Mutating a minibinder against a Tat pathway signal sequence domain protein

The target was a Tat pathway signal sequence domain protein from Chromatiaceae, possibly a single domain of it.

Target sequence: MLAMGAGLAPMVSSADGQLGIELNKLEQRGGSCIAYLVFDNATGLAFDALQLELILFDTDGLILRRLTLDAAPIRRDKLSVKLFEVTAMPCGSLGRILVNDLVRCTVAEAPRERCLDKITPSSRMAVELIK

Starting binder sequence: NKPGLEMSPALFRLLVELFLMQLRELAKERGIKVDPELEARAKKMIEEFLKANSRPEEERTEEFFQELYDKGIEAIKAFLAAQ

Predicted starting complex, target first:
Amino acid sequence: MLAMGAGLAPMVSSADGQLGIELNKLEQRGGSCIAYLVFDNATGLAFDALQLELILFDTDGLILRRLTLDAAPIRRDKLSVKLFEVTAMPCGSLGRILVNDLVRCTVAEAPRERCLDKITPSSRMAVELIK
Amino acid sequence: NKPGLEMSPALFRLLVELFLMQLRELAKERGIKVDPELEARAKKMIEEFLKANSRPEEERTEEFFQELYDKGIEAIKAFLAAQ
């Protein structure tokens, strides 16, 4: 890493980044599947409210569940991990998770919402996380 | 009008397999051998439990799934105690 010094952060420009949401791990805990979501907030903005509507699909593409995840608060320029429990769910049954909508999204300093465009989902698991 | 199958076949199979997994774990903890006949009887009991505790999709909150799981574990424990 390195401070490669390339074009150090001037300004204003289009420096707004994305809020990365990575499905990092699924852990079977009894009857629940625990999802570990890593939030990499490179937007330069704090999220005071962030509620995701998630649609969970099985490995054949059929809908198993619709859930709401409250991920706020999200601090600016910070990496954080949030755990999400899916009750009565074998992790092996999940094929895909869709961030279907942002039920709430409030950004500090400019409480307008163009939040879905700022979200970049990804996954390190065979289970996809998409929008 | 379709018969009221309140769980999709996919969800139903998933929950049956979840509860069979829990049954095997609980039986092991109690020193109970799970042979194929016992497992088949347990599977029937689990299927009947799920049919009796089904709810329309719009009522399937996380609280519903937690309650279903807790009741299912109780049913499995009672089943094993009768063996």

Every structure and binding outcome here was predicted by computation, and none was measured.

Step 1. Binder Leu14 was mutated to His and Arg60 to Gln. Leu14, in helix 1, had rested against target Leu64, Pro90 and Ser93, while Arg60, in a loop, had no lasting contact. The predicted consequence for complex formation was a large gain over the starting design, and the variant became the incumbent. His14 hydrogen-bonded to target Asp58 and Ser93 and still lay against Leu64; Gln60 stayed off the target. The imidazole probably suited this partly polar patch, although the mutations were not tested separately.

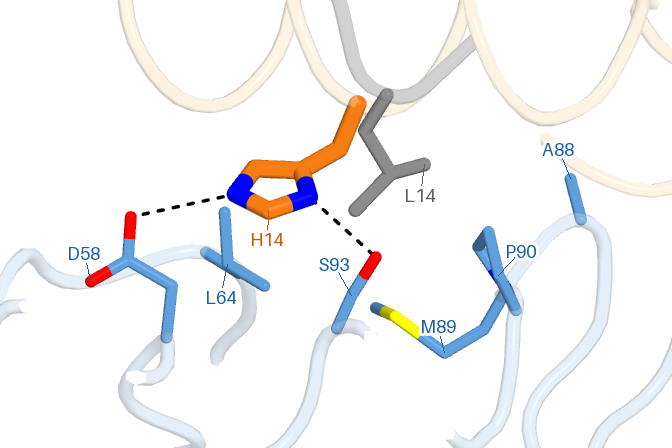
Leu14 to His near target Asp58, Leu64, Pro90 and Ser93, with the old side chain gray, the new one orange and target residues blue. Throughout, dashed lines are the polar contacts of just the one model drawn; the text follows the consensus of the predictions, so the two can differ.

Step 2. Leu18 went to Glu and Phe65 to Gln. In helix 1, Leu18 had covered target Gly31, Ala88 and Pro90; in helix 3, Phe65 had lain against target Arg65, Thr87 and Ala88. There was reason to expect much weaker binding than the incumbent's. The variant could not be placed reliably on the target. Both mutations put polar groups where hydrophobic ones had been, and burying them would probably be costly.

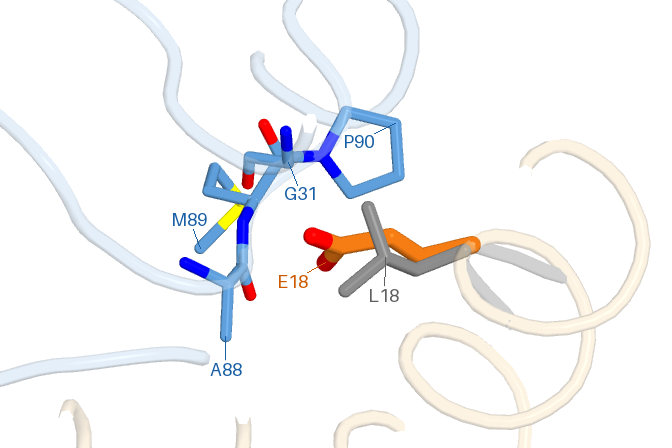
Leu18 to Glu, overlaid on the incumbent's pose, with target Gly31, Ala88, Met89 and Pro90.

Step 3. Ala10 went to Phe and Leu18 to Gln. Ala10, in helix 1, had touched target Leu62, and Leu18 the loop patch of target Gly31, Ala88 and Pro90. The mutations were predicted to compromise affinity severely. No dependable binding mode emerged. The ring may have been too large for position 10, or the amide poorly matched to the largely nonpolar patch.

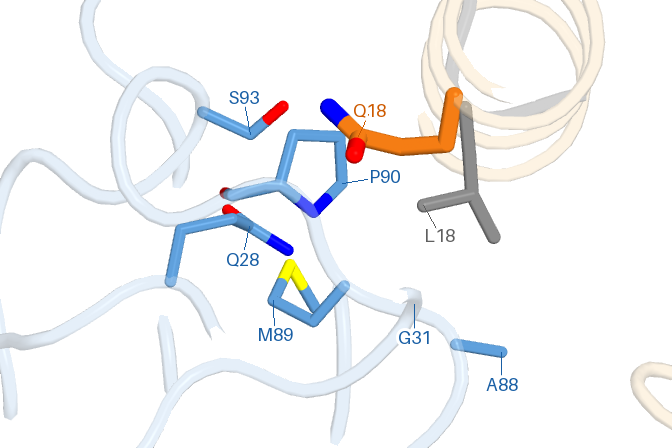
Leu18 to Gln, overlaid on the incumbent's pose, with target Gly31, Ala88 and Pro90.

Step 4. The mutations were Leu11 to Met, Leu18 to Lys, Glu62 to Ser and Phe65 to Tyr. Leu11, in helix 1, had grazed target Leu64 and Arg65, and Leu18 and Phe65 had both met target Ala88. Glu62, in helix 3, had formed a salt bridge with target Arg65 and hydrogen bonds to the side chain and backbone of target Thr87. The computed result was a large loss of binding. The variant's position was uncertain. Removing the carboxylate and putting a charge at position 18 were both plausible causes.

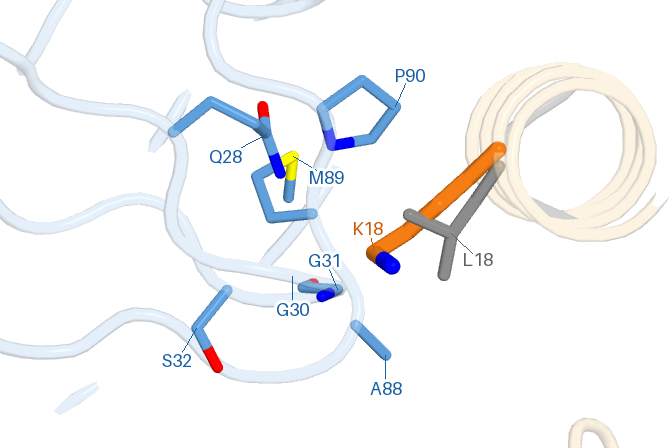
Leu18 to Lys, overlaid on the incumbent's pose, with target Gly31, Ala88 and Pro90.

Step 5. Ser8 went to Gly, His14 to Trp, Leu18 to Pro and Tyr69 to Gln. Loop residue Ser8 had brushed target Ile63, and His14 had bonded to target Asp58 and Ser93. Leu18 and Tyr69, the latter in helix 3, had both touched target Gly31, with Tyr69 also hydrogen-bonding to its backbone. Binding was expected to be far weaker. No trustworthy complex was obtained. Proline lacks the amide hydrogen that a helix needs and may have distorted helix 1, but no single mutation could be blamed.

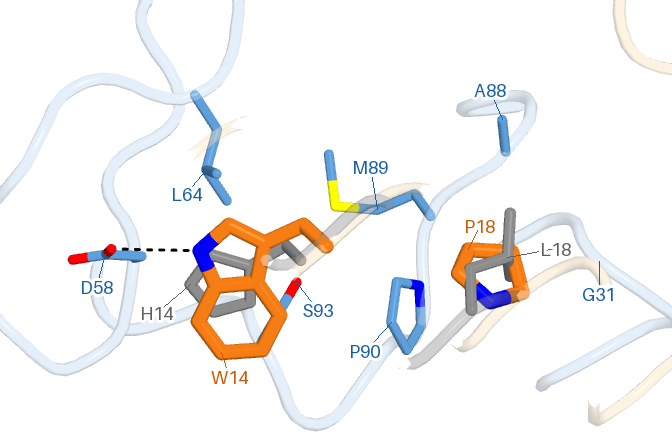
His14 to Trp and Leu18 to Pro, with target Gly31, Asp58, Leu64 and Pro90.

Step 6. Ala10 went to Trp, Arg13 to Lys, His14 to Phe and Phe65 to Ala. Ala10 had met target Leu62, Arg13 in helix 1 and His14 had made polar contacts with target Asp58, and Phe65 had covered target Arg65, Thr87 and Ala88. The mutations sharply reduced predicted affinity. The binder shifted: Trp10 and Lys13 made no lasting contact, Phe14 lay on target Pro90, and Ala65 only skimmed target Arg65 and Thr87. New contacts from Glu62 to target Val86 and Thr87 apparently could not make up for the lost ones.

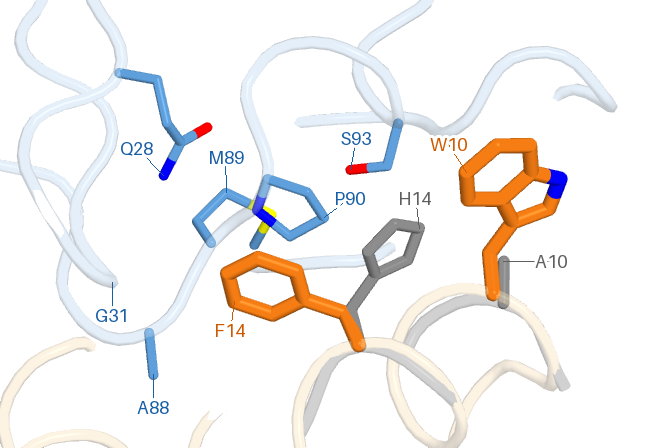
His14 to Phe and Ala10 to Trp, with the old binder overlaid on the new pose, near target Ala88, Pro90 and Ser93.

Step 7. Ala10 went to Ile, Leu11 to Met, Leu15 to Phe and Gln66 to Asn. Ala10 and Leu11 had faced target Leu62, Leu64 and Arg65. Leu15, in helix 1, had touched target Ala88, and Gln66, in helix 3, had grazed target Glu85 and Thr87. The modelled effect on complex formation was a large loss. The binder found no reliable placement. Extra bulk at positions 10 and 15 may have held helix 1 away from the target.

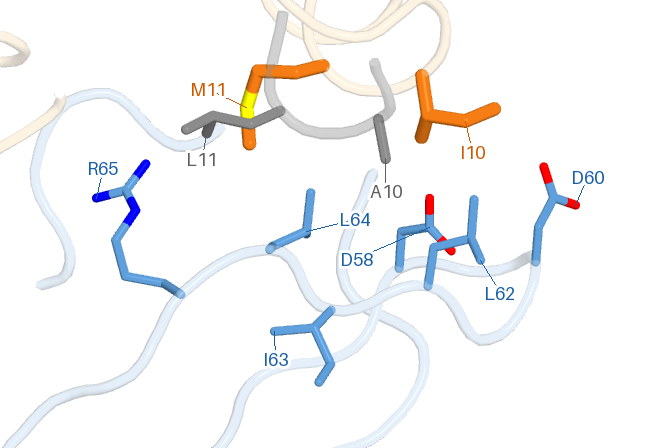
Ala10 to Ile and Leu11 to Met, with target Leu62, Ile63, Leu64 and Arg65.

Step 8. Glu62 alone was mutated to Ile, replacing the side chain that had bonded to target Arg65 and Thr87. There was reason to expect that this made binding much weaker. The binder adopted a different pose, with Ile62 against target Ile63, Leu64 and Arg65. An isoleucine side chain can form neither salt bridges nor hydrogen bonds, so the carboxylate's polar contacts had probably helped to position helix 3.

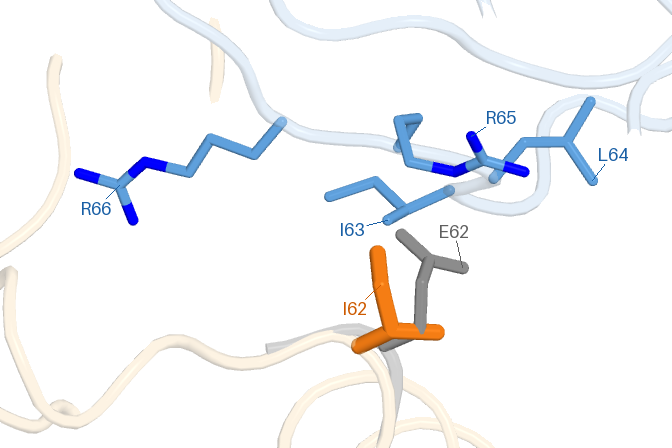
Glu62 to Ile, with the old binder overlaid on the new pose, near target Ile63, Leu64 and Arg65.

Step 9. Leu18 went to Phe and Phe65 to Ile. The old residues had flanked target Ala88, with Leu18 also reaching target Gly31 and Pro90, and Phe65 target Arg65 and Thr87. The mutations were predicted to compromise affinity heavily. No binding mode could be trusted. Both positions had stayed hydrophobic, which suggested that size and shape mattered as well.

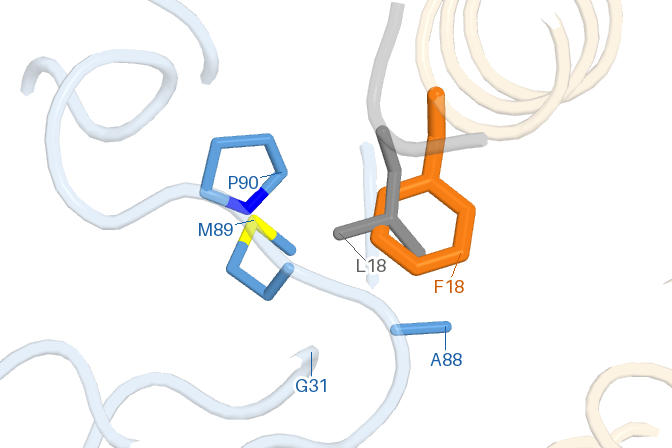
Leu18 to Phe, with target Gly31, Ala88, Met89 and Pro90.

Step 10. Arg13 went to Lys and Phe65 to Leu. Arg13 had paired with target Asp58, and Phe65 had spanned target Arg65, Thr87 and Ala88. The predicted consequence was a plain loss of binding. Lys13 paired with target Asp60 instead, Leu65 kept only target Arg65, and binder Met21 gained contact with target Gln28. Leucine probably covered less surface than the ring, though the changed salt bridge may also have contributed.

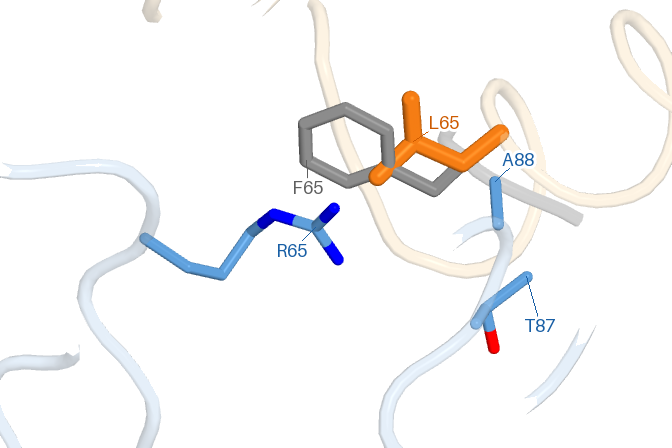
Phe65 to Leu, with target Arg65, Thr87 and Ala88.

Step 11. The mutations were Leu18 to Ile, Gln22 to Leu, Glu62 to Met and Tyr69 to Gln. Leu18 and Tyr69 had touched target Gly31, Gln22 in helix 1 had brushed target Gly30 and Gly31, and Glu62 had bonded to target Arg65 and Thr87. Much weaker binding was expected. The complex could not be modelled with confidence. Given step 8, losing the carboxylate might have been enough, but the contacts around target Gly31 were also at stake.

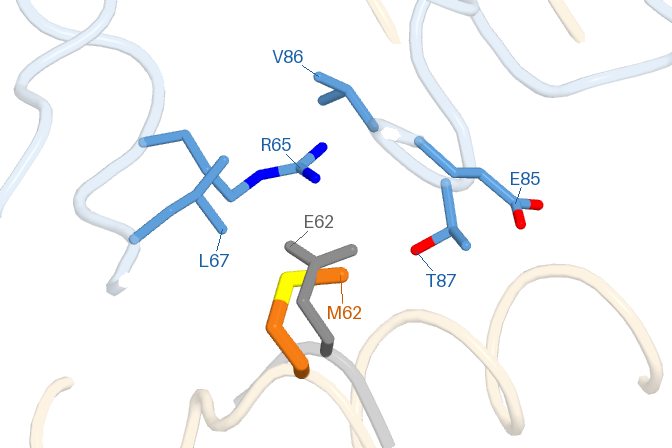
Glu62 to Met, overlaid on the incumbent's pose, with target Arg65, Leu67 and Thr87.

Step 12. Glu62, the polar partner of target Arg65 and Thr87, was mutated to Tyr. This mutation greatly lowered predicted affinity. The variant had no well-defined position on the target. A hydroxyl on a bulky, neutral ring was apparently no substitute for the carboxylate.

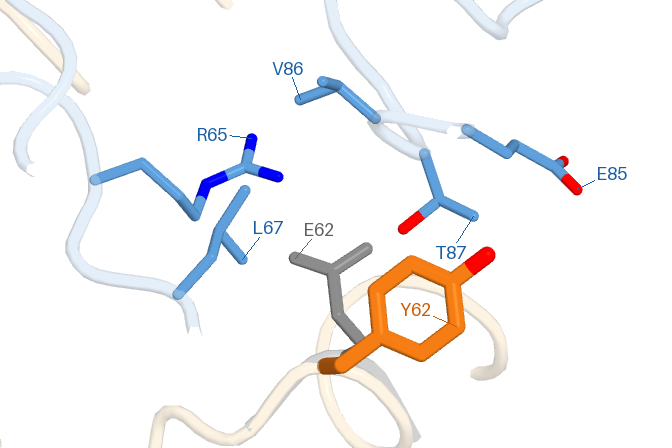
Glu62 to Tyr, overlaid on the incumbent's pose, with target Arg65, Glu85 and Thr87.

Step 13. Leu11 went to Gly, Leu15 to Met, Gln66 to Phe and Tyr69 to Gly. Leu11 had lightly touched target Leu64 and Arg65, and Gln66 target Glu85 and Thr87; Leu15 had met target Ala88, and Tyr69 target Gly31. The computed effect on complex formation was a large loss. No credible placement was found. The glycines removed side-chain surface and may have loosened both helices, but the cause was not isolated.

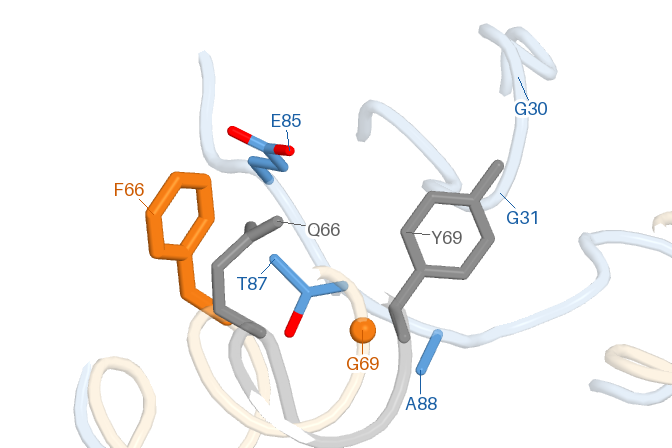
Gln66 to Phe and Tyr69 to Gly, with target Gly31, Glu85 and Thr87.

Step 14. Tyr69, which had lain against target Gly31 and hydrogen-bonded to its backbone, was mutated to Phe. There was reason to expect binding of about the same strength, and the incumbent was retained. Phe69 lost the hydrogen bond but stayed against target Gly31. The ring therefore seemed to matter more than the hydroxyl.

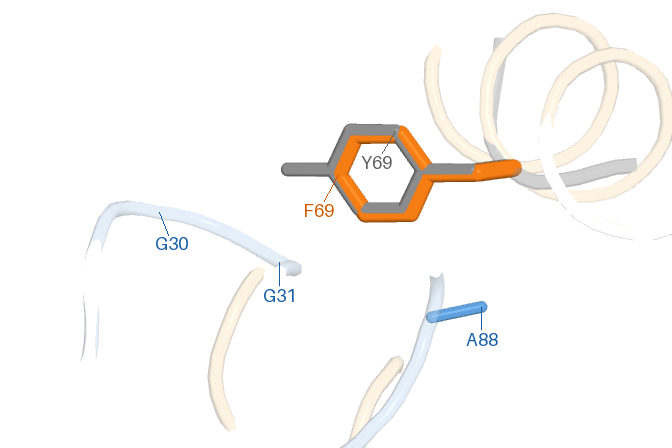
Tyr69 to Phe, with target Gly30, Gly31 and Ala88.

Step 15. His14 alone was mutated to Trp. The histidine had hydrogen-bonded to target Asp58 and Ser93 and touched target Leu64. The mutation was predicted to boost affinity plainly, and the variant became the incumbent. Trp14 kept the bond to target Asp58, though not that to Ser93, and spread over target Leu64, Pro90, Gly92 and Ser93. Binder Glu62 lost a hydrogen bond to target Thr87. The indole probably helped by covering more surface while still offering a donor, which suggested that the other mutations had driven the loss in step 5.

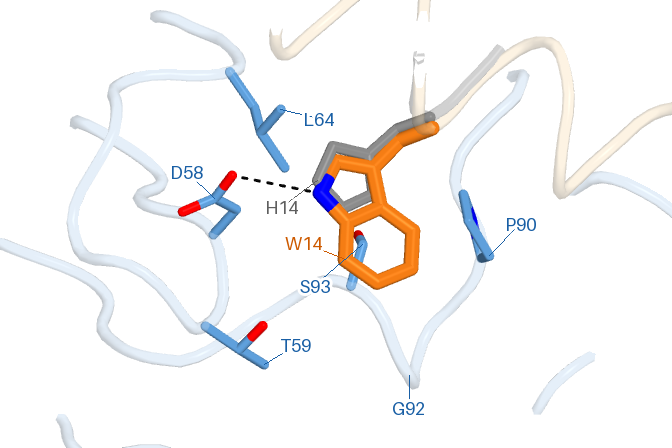
His14 to Trp, with target Asp58, Leu64, Pro90, Gly92 and Ser93.

Step 16. Leu15, which had rested on target Ala88, was mutated to Ala. The modelled consequence was a plain loss of binding. Ala15 had no persistent contact, although binder Arg13 gained a salt bridge with target Asp60. In this pose the methyl group was probably too short to reach the target, leaving a gap.

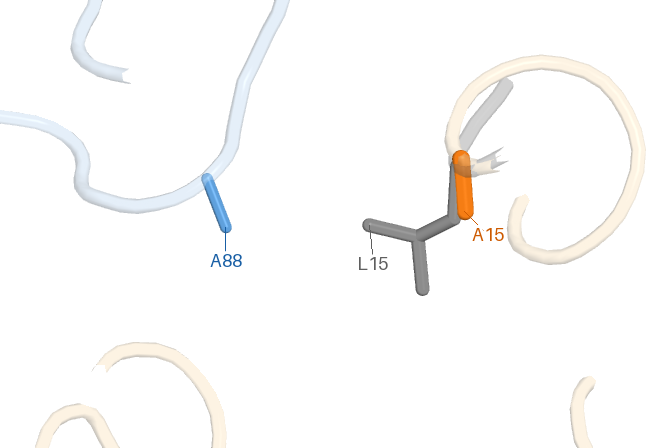
Leu15 to Ala, with target Ala88.

Step 17. Trp14 went to Ala, Leu15 to Ala, Leu18 to Gly and Asp35 to Ser. Trp14 had stretched from target Asp58 to Pro90, Leu15 had touched target Ala88, and Leu18 target Gly31, Ala88 and Pro90. Asp35, in a loop, had no lasting contact. Binding was expected to be plainly stronger, and the variant became the incumbent. Ala14 met target Met89, Ala15 and Gly18 lightly touched the same target loop, and Ser35 stayed off the target. Binder Leu11, Phe19 and Met21 gained contacts with target Arg65, Ala88 and Pro90, respectively. Glu62 lost its salt bridge, Phe65 left target Ala88, and Gln66 left target Thr87. Shrinking neighboring side chains together may have let the target loop settle closer to helix 1, which would explain why Ala15 was tolerated here but not alone. No one mutation could be credited.

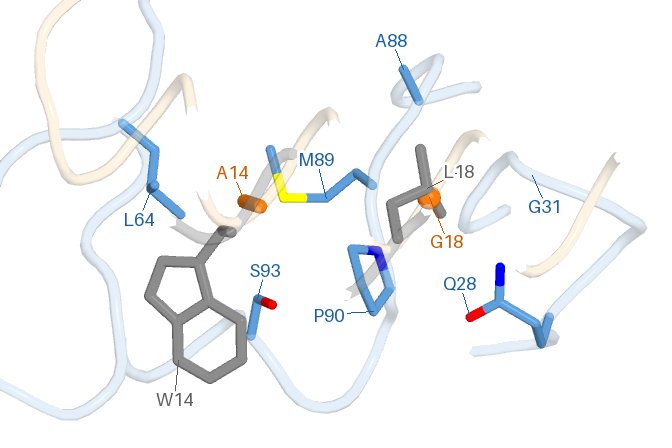
Trp14 to Ala and Leu18 to Gly, with target Gly31, Ala88, Met89 and Pro90.

Step 18. Gly18, which had skimmed target Gly31, Ala88, Met89 and Pro90, was mutated to Glu. The mutation was predicted to compromise affinity severely. The binder could no longer be placed with confidence. A charged side chain probably found neither room nor a partner on this close, largely nonpolar surface.

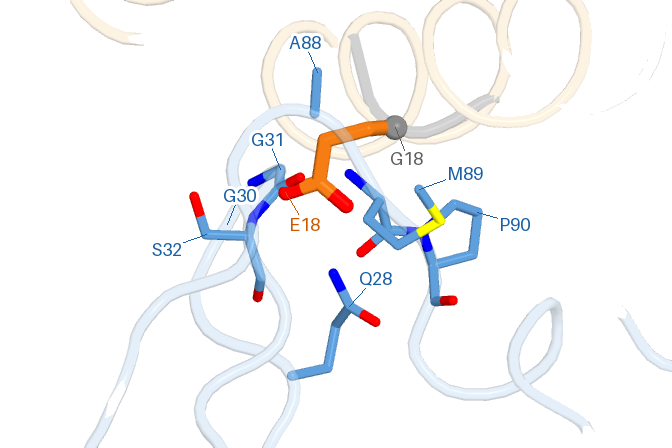
Gly18 to Glu, overlaid on the incumbent's pose, with target Gly31, Ala88, Met89 and Pro90.

The best design overall came from step 17. It had a confidently modelled interface and was predicted to bind far better than the start, from which it differed by Leu14 to Ala, Leu15 to Ala, Leu18 to Gly, Asp35 to Ser and Arg60 to Gln.

Final binder sequence: NKPGLEMSPALFRAAVEGFLMQLRELAKERGIKVSPELEARAKKMIEEFLKANSRPEEEQTEEFFQELYDKGIEAIKAFLAAQ

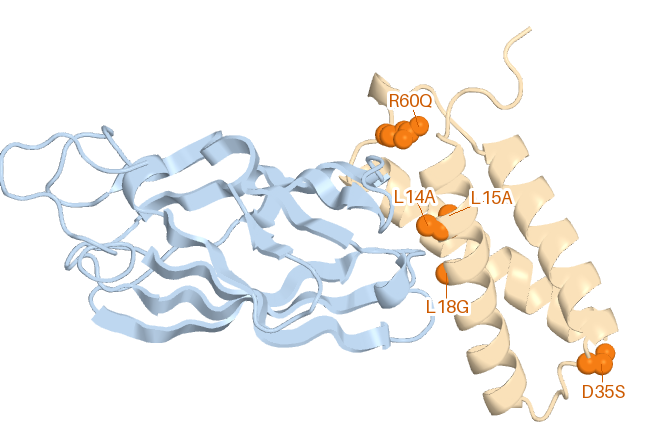
The whole final complex, with the target pale blue, the binder pale orange and side chains that differ from the start as orange spheres.

The predictions favored a binder whose helix 1 fitted closely against the target loop from Ala88 to Pro90. Small residues at binder positions 14, 15 and 18 worked as a set, with hydrophobic Phe19 on target Ala88 and Met21 on target Gln28 and Pro90. Along the same helix, Ala10 met target Leu62, Leu11 met target Arg65, and Gln22 hydrogen-bonded to the backbone of target Gly31. While Leu15 and Leu18 remained, position 14 favored a ring able to donate a hydrogen bond to target Asp58, with Trp ahead of His.

On helix 3, the predictions favored Glu at position 62, which finally bonded to the backbone of target Thr68, so its polar character seemed to matter more than any one salt bridge. They also favored aromatic rings at position 65, against target Arg65, and at position 69, against target Gly31. Tyr69 additionally covered target Thr87 and Ala88 in the final design, and Phe had served about equally well there in an earlier one.

The clearest things to avoid were a large hydrophobic or aromatic replacement for Glu62, a carboxylate at position 18, and shortening Leu15 on its own. Bulk at position 10, other polar residues or proline at position 18, and loss of the rings at 65 or 69 also accompanied weaker predicted binding, but only in combination with other mutations.